Side-chain swaps in a nanobody against a Rhodococcus ANTAR domain protein

The binder covers a mostly helical surface on an ANTAR domain-containing protein from Rhodococcus. Hydrophobic side chains lie there beside several aspartates, and a short loop borders the patch. The binder is a 125-residue nanobody (VHH). All structures and binding effects described here come from computation rather than measurement.

Target sequence: MTIEAHRDTRATRHLSALDAAIQILITARGSSYSADQAFDELLDSSMRHQVDVGDLAEALADLADGMHPDADDHRRARDVATREWGALLPGDTG

Starting nanobody: QVQLQESGGGLVQAGGSLRLSCAASGHTSGIYAMGWFRQAPGKEREFVGAILRVTGSTSYADSVKDRFTISRDNAKNTVYLEMNNLKPEDTAVYYCAAGDWSSGGIFTAEGYAYWGQGTQVTVSS

The two are predicted to dock like this:
């Protein structure tokens, strides 16, 4: 039962991040925005930028939490999330 | 479970065209993306392109962009890979893949839960 414990761990993180990203988009865009619309938005962004949807969802969740990880792996996903959703989310003070 | 069956492979001269098919059967309601991958001898399986189930949006690897087109036929539960202006470096076994919610990705093989058996494409110079 080690079907690829590392693959299962990544898939589990992606599923959790996808759920979080969907909720973030629903909250930011208003009560008429559905979970299906949010998922389609994530998938469309994923396809346009060629970033796996799980990685993009994680980056969106980090952005919404105000996290700014240093120049580590997944920098492209973070850059894409900032460009796509930076203005949508509650910003810094100012 | 989902079963995938590729067909349409063969031998073609450089500059030629070939159309691959991937028929999906079984419980397909949870599939959000279909992907094409290829593997040349001695190399790792590489992404060729993908199509989203709901929107039909497509994306392609740079090496095949503008030469390959993915389309679908919803009535037949089938996706196609139309390959034009083929080059010897396109020689590979081509695989169809399907991703469900547990998969997590679109552009990596690890993100796909279901795979076909592959079909050989050979491009002669």

Numbering runs sequentially along each chain and follows no antibody scheme. Each candidate is built on the running best, initially the starting nanobody, and compared with it. Swapped residues always belong to the binder.

Candidate 1. Two CDR3 swaps come together, Trp101 to Lys and Gly104 to Val. Trp101 rests on target Leu15 and Phe39, while Gly104 makes a backbone hydrogen bond with target Gly54. With the running best as the baseline, the pair raises predicted affinity. Lys101 keeps the Phe39 contact and forms a salt bridge with target Asp36, and Val104 trades the hydrogen bond for packing on target Leu15 and Val53. Either the charge pairing or the hydrophobic contact could be responsible. Both swaps are carried forward.

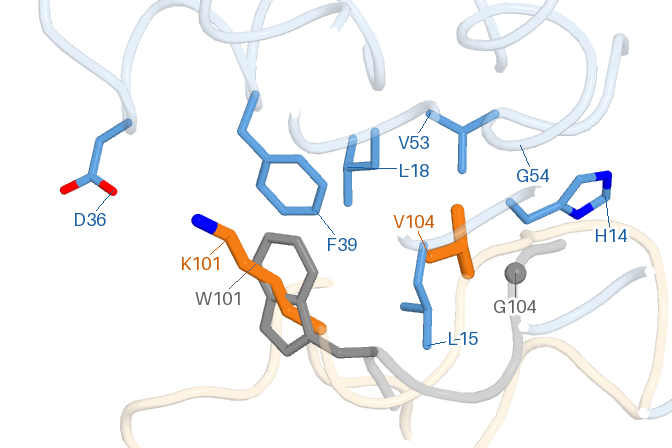
Gly104 to Val and Trp101 to Lys near target Leu15, Asp36, Phe39 and Val53, with old side chains gray, new ones orange and target residues blue. These views use one predicted model apiece and draw its polar contacts as dashes; only those that persist from model to model count as bonds in the text.

Candidate 2. The swaps are Tyr32 to Ala in CDR1, Thr58 to Trp in CDR2 and Lys101 to Arg. Tyr32 lies against target Phe39 and Leu43, Thr58 grazes target Met47, and Lys101 pairs with Asp36. The model says this trio strengthens the interface. Arg101 bridges both target Asp36 and Asp40, while Ala32 and Trp58 make only glancing contact. Binder Leu52 and Thr55 reach target Asp44, though CDR3 loses two backbone hydrogen bonds to target Asp52. Arginine's broad charged group plausibly suits the two aspartates, but its share is not isolated. All three swaps are kept.

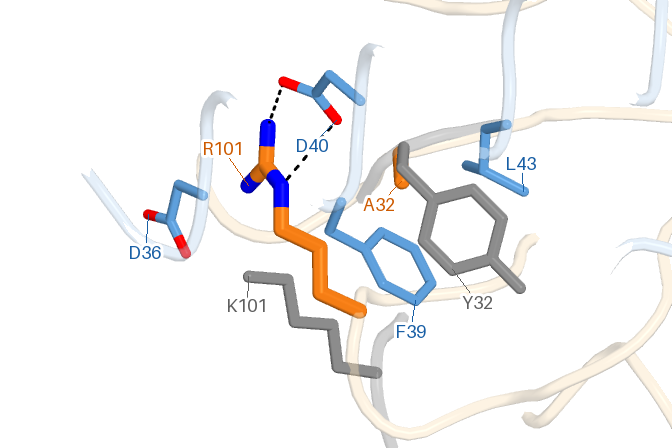
Lys101 to Arg and Tyr32 to Ala near target Asp36, Phe39, Asp40 and Leu43, with the old binder laid onto the new pose.

Candidate 3. Ile106, a CDR3 residue resting on target Leu43 and Met47, changes to Phe. Should this swap be made, recognition of the target is expected to continue about unaltered. The ring touches the same two residues, and contacts gained elsewhere seem to offset those lost, including binder Val104 against target Leu15. Ile106 stays.

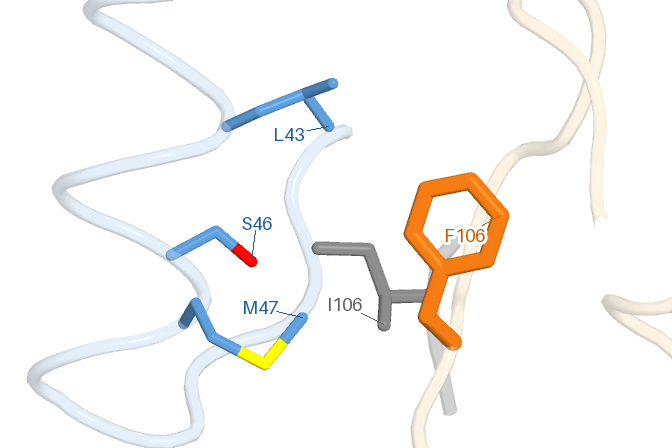
Ile106 to Phe beside target Leu43, Ser46 and Met47.

Candidate 4. This candidate combines Ser59 to Phe in CDR2 with Ser102 to Trp in CDR3. Ser59 touches target Met47 and hydrogen-bonds to target Gln50, while Ser102 only brushes target Leu15. Modelling the pair suggests far poorer binding. No reliable bound arrangement emerges, so new contacts cannot be read. Crowding by either ring, or loss of the Gln50 bond, could be the cause. Both serines stay.

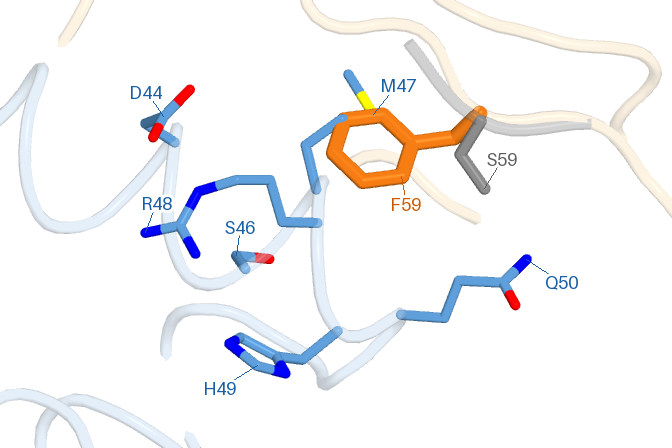
Ser59 to Phe near target Met47 and Gln50, with the variant laid onto the earlier design's pose.

Candidate 5. Thr55 in CDR2 and Ile106 both change to Val. Thr55 hydrogen-bonds to target Asp44, and Ile106 covers target Leu43 and Met47. Should the binder carry both swaps, its predicted affinity will fall. Val55 still touches Asp44 but has no hydroxyl to offer it. Val106 keeps its partners with one carbon fewer, and binder Val54 leaves target Asp40. The missing hydrogen bond is a likely cost, though thinner packing may contribute. Neither swap is kept.

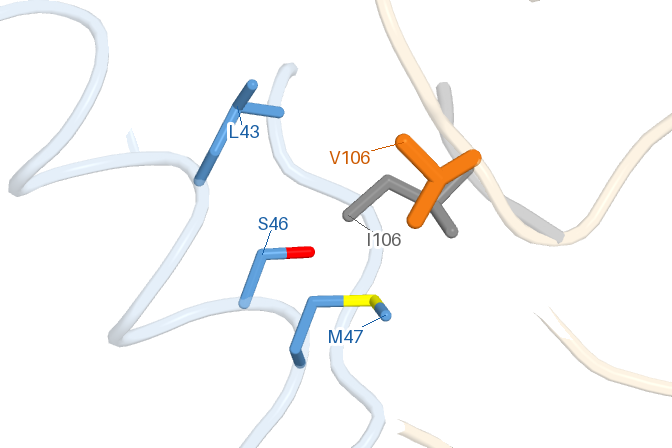
Ile106 to Val beside target Leu43, Ser46 and Met47.

Candidate 6. Phe107 in CDR3 changes to Tyr. The phenylalanine nestles among target Ser46, Met47, Gln50, Val51 and Asp52. Against the running best, this swap lowers predicted affinity. Tyr107 only skims Met47 and Gln50, and binder Ser59 and Tyr60 both lose their hydrogen bonds to Gln50. The site apparently accommodates the added hydroxyl poorly, displacing the ring and disturbing its neighbors. Phe107 stays.

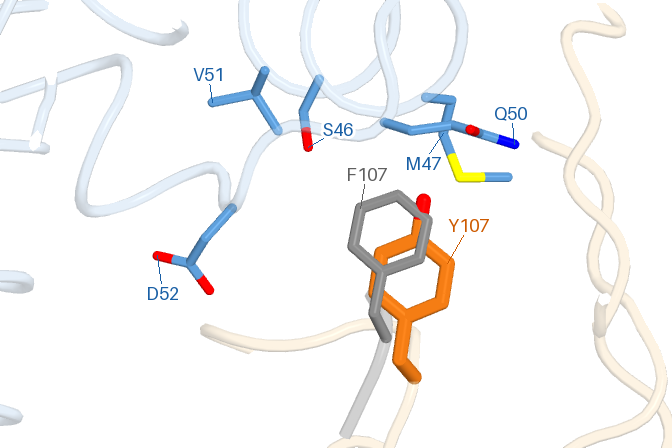
Phe107 to Tyr among target Ser46, Met47, Gln50, Val51 and Asp52.

Candidate 7. The single swap is Ser59 to Trp, replacing the side chain that touches target Met47 and bonds to Gln50. The model says it greatly weakens the interface, and the complex cannot be placed with confidence. This position probably needs a small polar residue, which would also suffice to explain candidate 4. The running best stands.

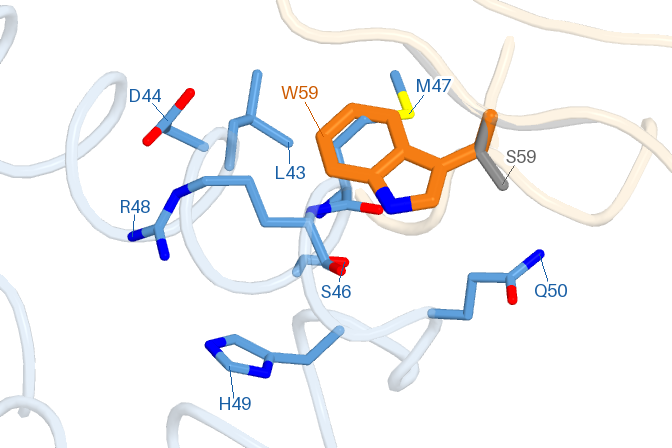
Ser59 to Trp near target Met47 and Gln50, with the variant laid onto the earlier design's pose.

Candidate 8. The swaps are Leu52 to Ile in CDR2, Val104 to Gly and Phe107 to Arg. Leu52 contacts target Leu43, Asp44 and Met47, Val104 touches target Leu15, and Phe107 sits against the target loop around Gln50. Should these swaps be made, recognition is predicted to deteriorate sharply. There is no dependable structure to inspect. Putting a charge in place of the well-packed ring is a plausible cause, but the three effects cannot be separated. None is kept.

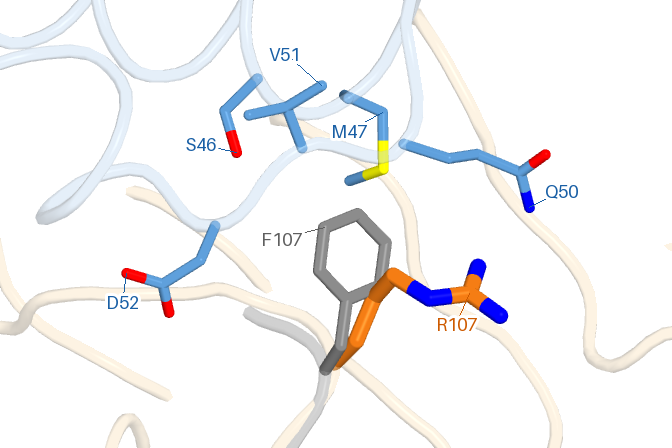
Phe107 to Arg near target Met47, Gln50 and Asp52, with the variant laid onto the earlier design's pose.

Candidate 9. Binder Leu52, lying across target Leu43, Asp44 and Met47, changes to Thr. Modelling this swap suggests better binding. Thr52 keeps Leu43 and Met47 but withdraws from Asp44, and binder Ala50 now reaches Met47. Binder Val104 leaves target Leu15, touches target Gly54 and makes a backbone hydrogen bond with target Val53. A shorter, more polar side chain may let the binder settle more comfortably beside the aspartate. This becomes the running best.

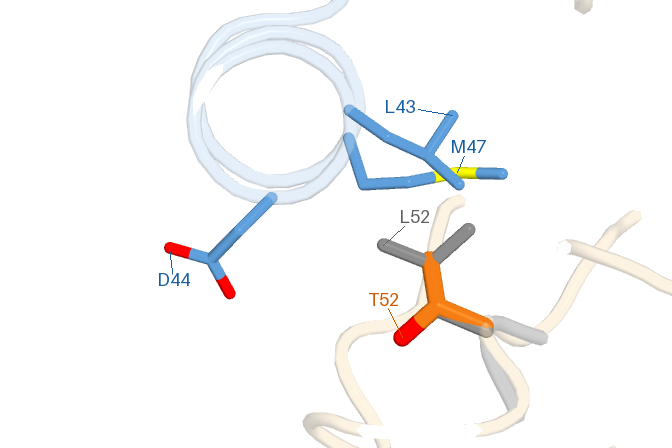
Leu52 to Thr beside target Leu43, Asp44 and Met47.

Candidate 10. Ser57 in CDR2, which hydrogen-bonds to target Asp44 and touches Met47, changes to Glu. Should the binder carry this swap, its affinity is expected to hold roughly steady. Glu57 forms a salt bridge with target Arg48, and binder Thr52 takes up a hydrogen bond to Asp44. However, the serine's own bond disappears, as do several packing contacts, including binder Phe107 on Met47. Gains and losses appear to cancel, and Ser57 stays.

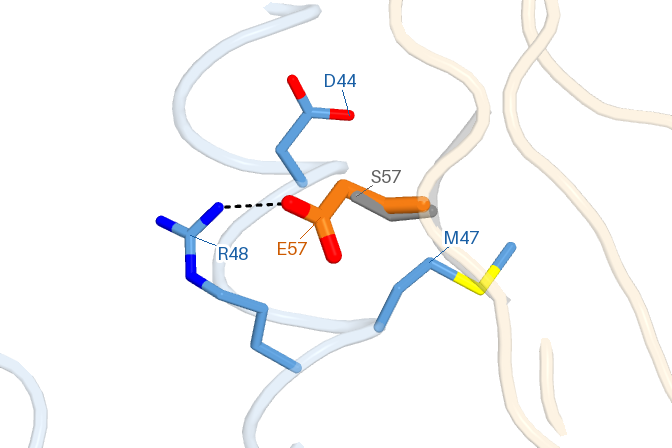
Ser57 to Glu beside target Asp44, Met47 and Arg48.

Candidate 11. The swaps are Ser57 to Gly, Arg101 to Trp and Ile106 to Ser. The old residues respectively bond to target Asp44, bridge target Asp36 and Asp40, and cover target Leu43 and Met47. Measured against the running best in the model, the trio greatly lowers predicted affinity. No trustworthy pose results. Giving up a hydrogen bond, two salt bridges and hydrophobic packing at once is probably too much, though no single swap can be blamed. All are discarded.

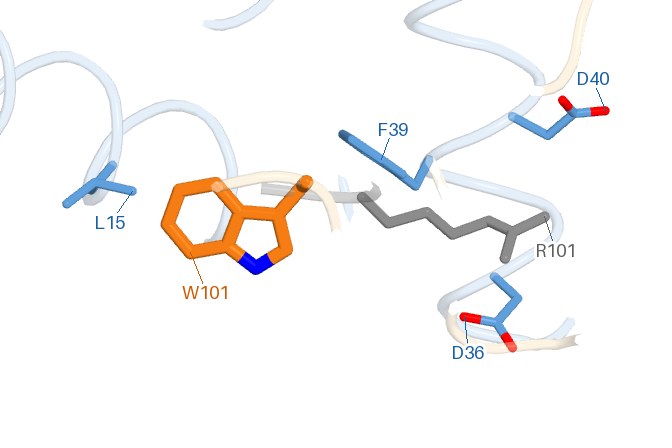
Arg101 to Trp near target Leu15, Asp36, Phe39 and Asp40.

Candidate 12. Ser57, the partner of target Asp44 and Met47, changes to His. The model says this severely weakens the interface, leaving the binding geometry uncertain. Size alone is an unlikely explanation, since glutamate is tolerated here. A rigid ring may be unable to turn toward target Arg48 as the flexible acid does. Ser57 stays.

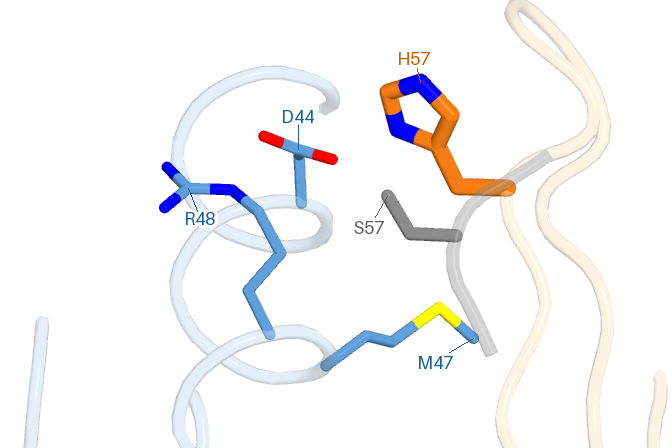
Ser57 to His beside target Asp44, Met47 and Arg48.

Candidate 13. Ile106 to Phe is tried again, now in a binder carrying Thr52. The isoleucine still rests on target Leu43 and Met47. Should the swap be made here, recognition is predicted to improve. Phe106 keeps both contacts and extends to target Phe39 and Val53, spanning the hydrophobic patch. Only binder position 52 differs from candidate 3, so the smaller threonine probably allows the ring a better fit. A neutral swap can thus be worth revisiting after a neighbor changes. Phe106 is carried forward.

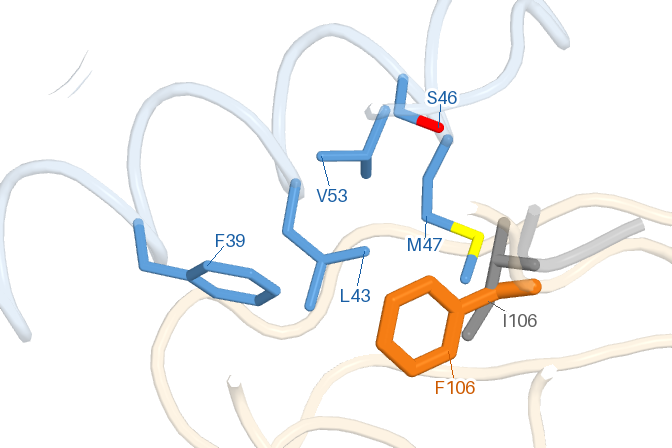
Ile106 to Phe among target Phe39, Leu43, Ser46, Met47 and Val53.

Candidate 14. The swaps are Ala33 to Leu in CDR1, Thr52 to Val and Ser57 to Tyr. Ala33 lightly brushes target Leu43 and Met47, Thr52 packs against both, and Ser57 bonds to target Asp44. Modelling the three suggests much poorer binding, with no convincing docked structure. A ring at position 57 echoes candidate 12, but added bulk at 33 or the lost hydroxyl at 52 could also matter. The running best stands.

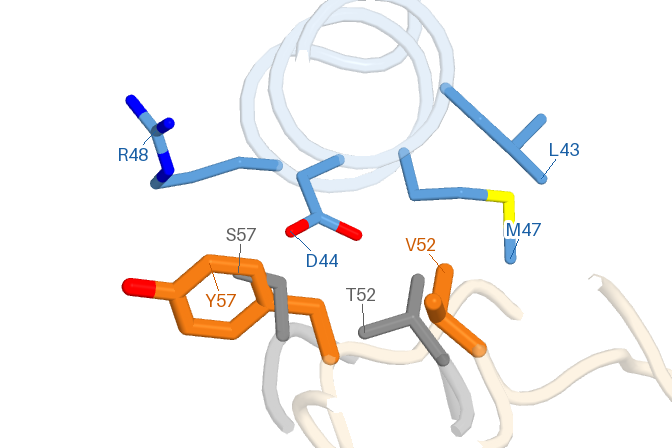
Ser57 to Tyr and Thr52 to Val near target Leu43, Asp44, Met47 and Arg48.

Candidate 15. Val104 changes to Arg. The valine now touches target His14 and makes backbone hydrogen bonds with target Val53 and Gly54. Should the binder carry this swap, its predicted affinity will stay about level. Arg104 preserves both bonds, gives up His14, packs on Gly54 and forms a salt bridge with target Glu58. The backbone may matter more here than the side chain, and a salt bridge at the rim may repay little beyond the water it displaces. Val104 stays.

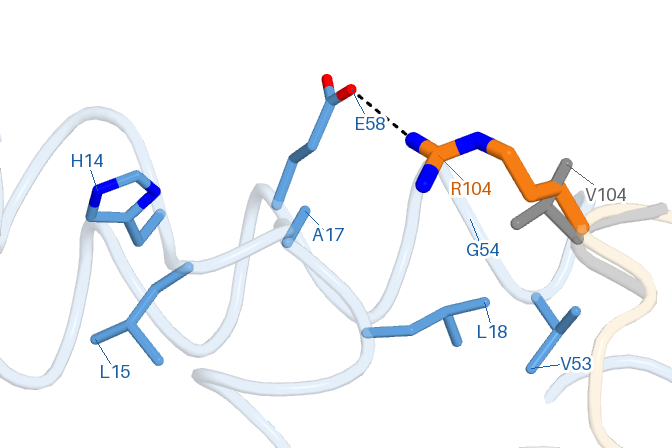
Val104 to Arg near target His14, Val53, Gly54 and Glu58.

Candidate 16. Arg101, which lies on target Phe39 and bridges Asp36 and Asp40, changes to Thr. With the running best as the baseline, this swap lowers predicted affinity. Thr101 retains only the Phe39 contact. Since nothing else is swapped, this is good evidence that a long, positive side chain suits the acidic pair. Arg101 stays.

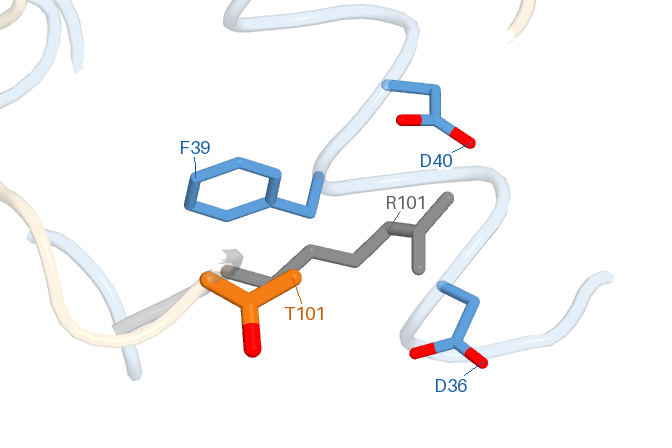
Arg101 to Thr beside target Asp36, Phe39 and Asp40.

Candidate 17. Binder Trp58, which only skirts target Met47 and Arg48, returns to Thr. The model says this leaves the interface essentially intact. Thr58 likewise just grazes Met47. The tryptophan introduced in candidate 2 therefore seems to contribute little in the present design, although it remains in the running best.

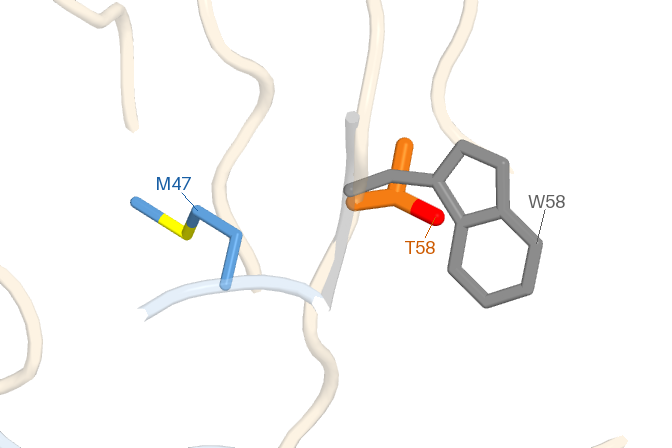
Trp58 to Thr near target Met47.

Candidate 18. Thr55, which both touches and hydrogen-bonds to target Asp44, changes to Ser. Should this swap be made, recognition is expected to continue much as before. Ser55 loses the packing but keeps the bond. Together with candidate 5, this suggests that the hydroxyl matters more than the methyl group. Thr55 stays.

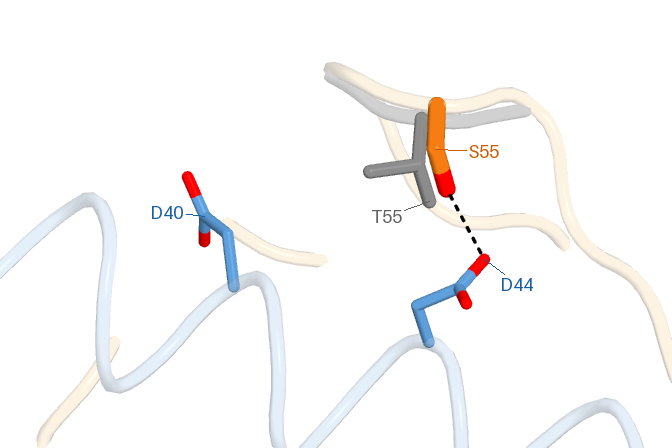
Thr55 to Ser near target Asp40 and Asp44.

Candidate 19. Phe107, seated against target Met47, Gln50, Val51 and Asp52, changes to Ser. Modelling this swap suggests far poorer binding, and no credible pose is found. Serine is presumably too small and polar to fill the space the ring occupies. Phe107 stays.

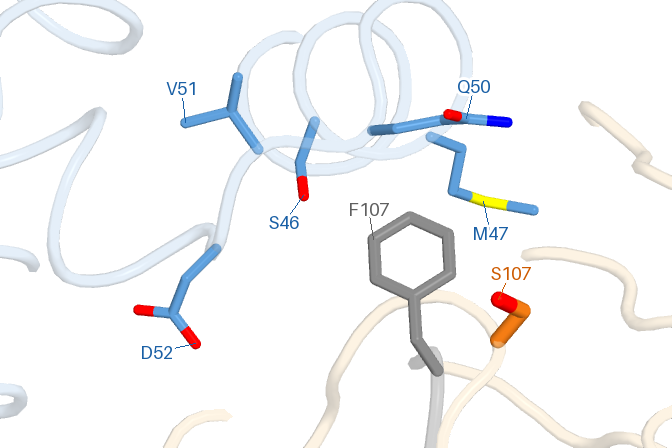
Phe107 to Ser among target Ser46, Met47, Gln50, Val51 and Asp52.

The best design overall is candidate 13, which is predicted to bind far better than the starting nanobody and has a confidently modelled interface. It carries Tyr32 to Ala, Leu52 to Thr, Thr58 to Trp, Trp101 to Arg, Gly104 to Val and Ile106 to Phe.

Final nanobody: QVQLQESGGGLVQAGGSLRLSCAASGHTSGIAAMGWFRQAPGKEREFVGAITRVTGSWSYADSVKDRFTISRDNAKNTVYLEMNNLKPEDTAVYYCAAGDRSSVGFFTAEGYAYWGQGTQVTVSS

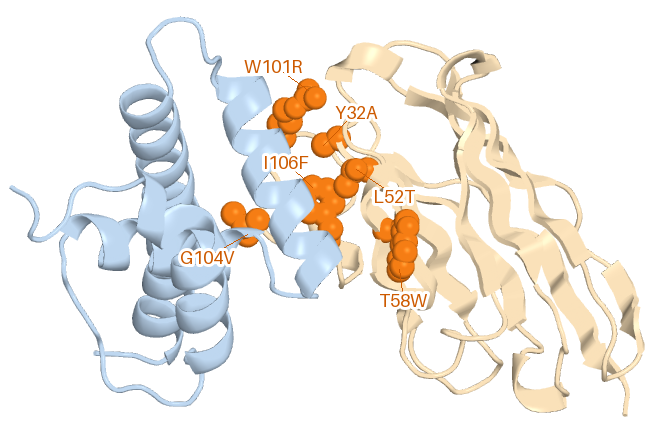
The whole final complex, with the target pale blue, the binder pale orange and the side chains that differ from the start as orange spheres.

For this target, the predictions favor a hydrophobic center with well-matched polar edges. In CDR3, they favor Phe107 against target Met47 and the Gln50 to Asp52 loop. They also favor Phe106 across target Phe39, Leu43, Met47 and Val53, provided it is paired with the compact Thr at binder position 52. Arg101 complements target Asp36 and Asp40, while position 104 bonds through its backbone to target Val53 and Gly54 and accepts either Val or Arg.

In CDR2, the predictions favor small hydroxyl-bearing residues: Thr or Ser at 55 and Ser at 57 for target Asp44, and Ser59, supported by the backbone of framework Tyr60, for target Gln50. Glu is tolerated at 57, and Trp and Thr serve about equally at 58. They disfavor rings at 57 or 59, a short neutral residue at 101, and every replacement tried for Phe107, even tyrosine.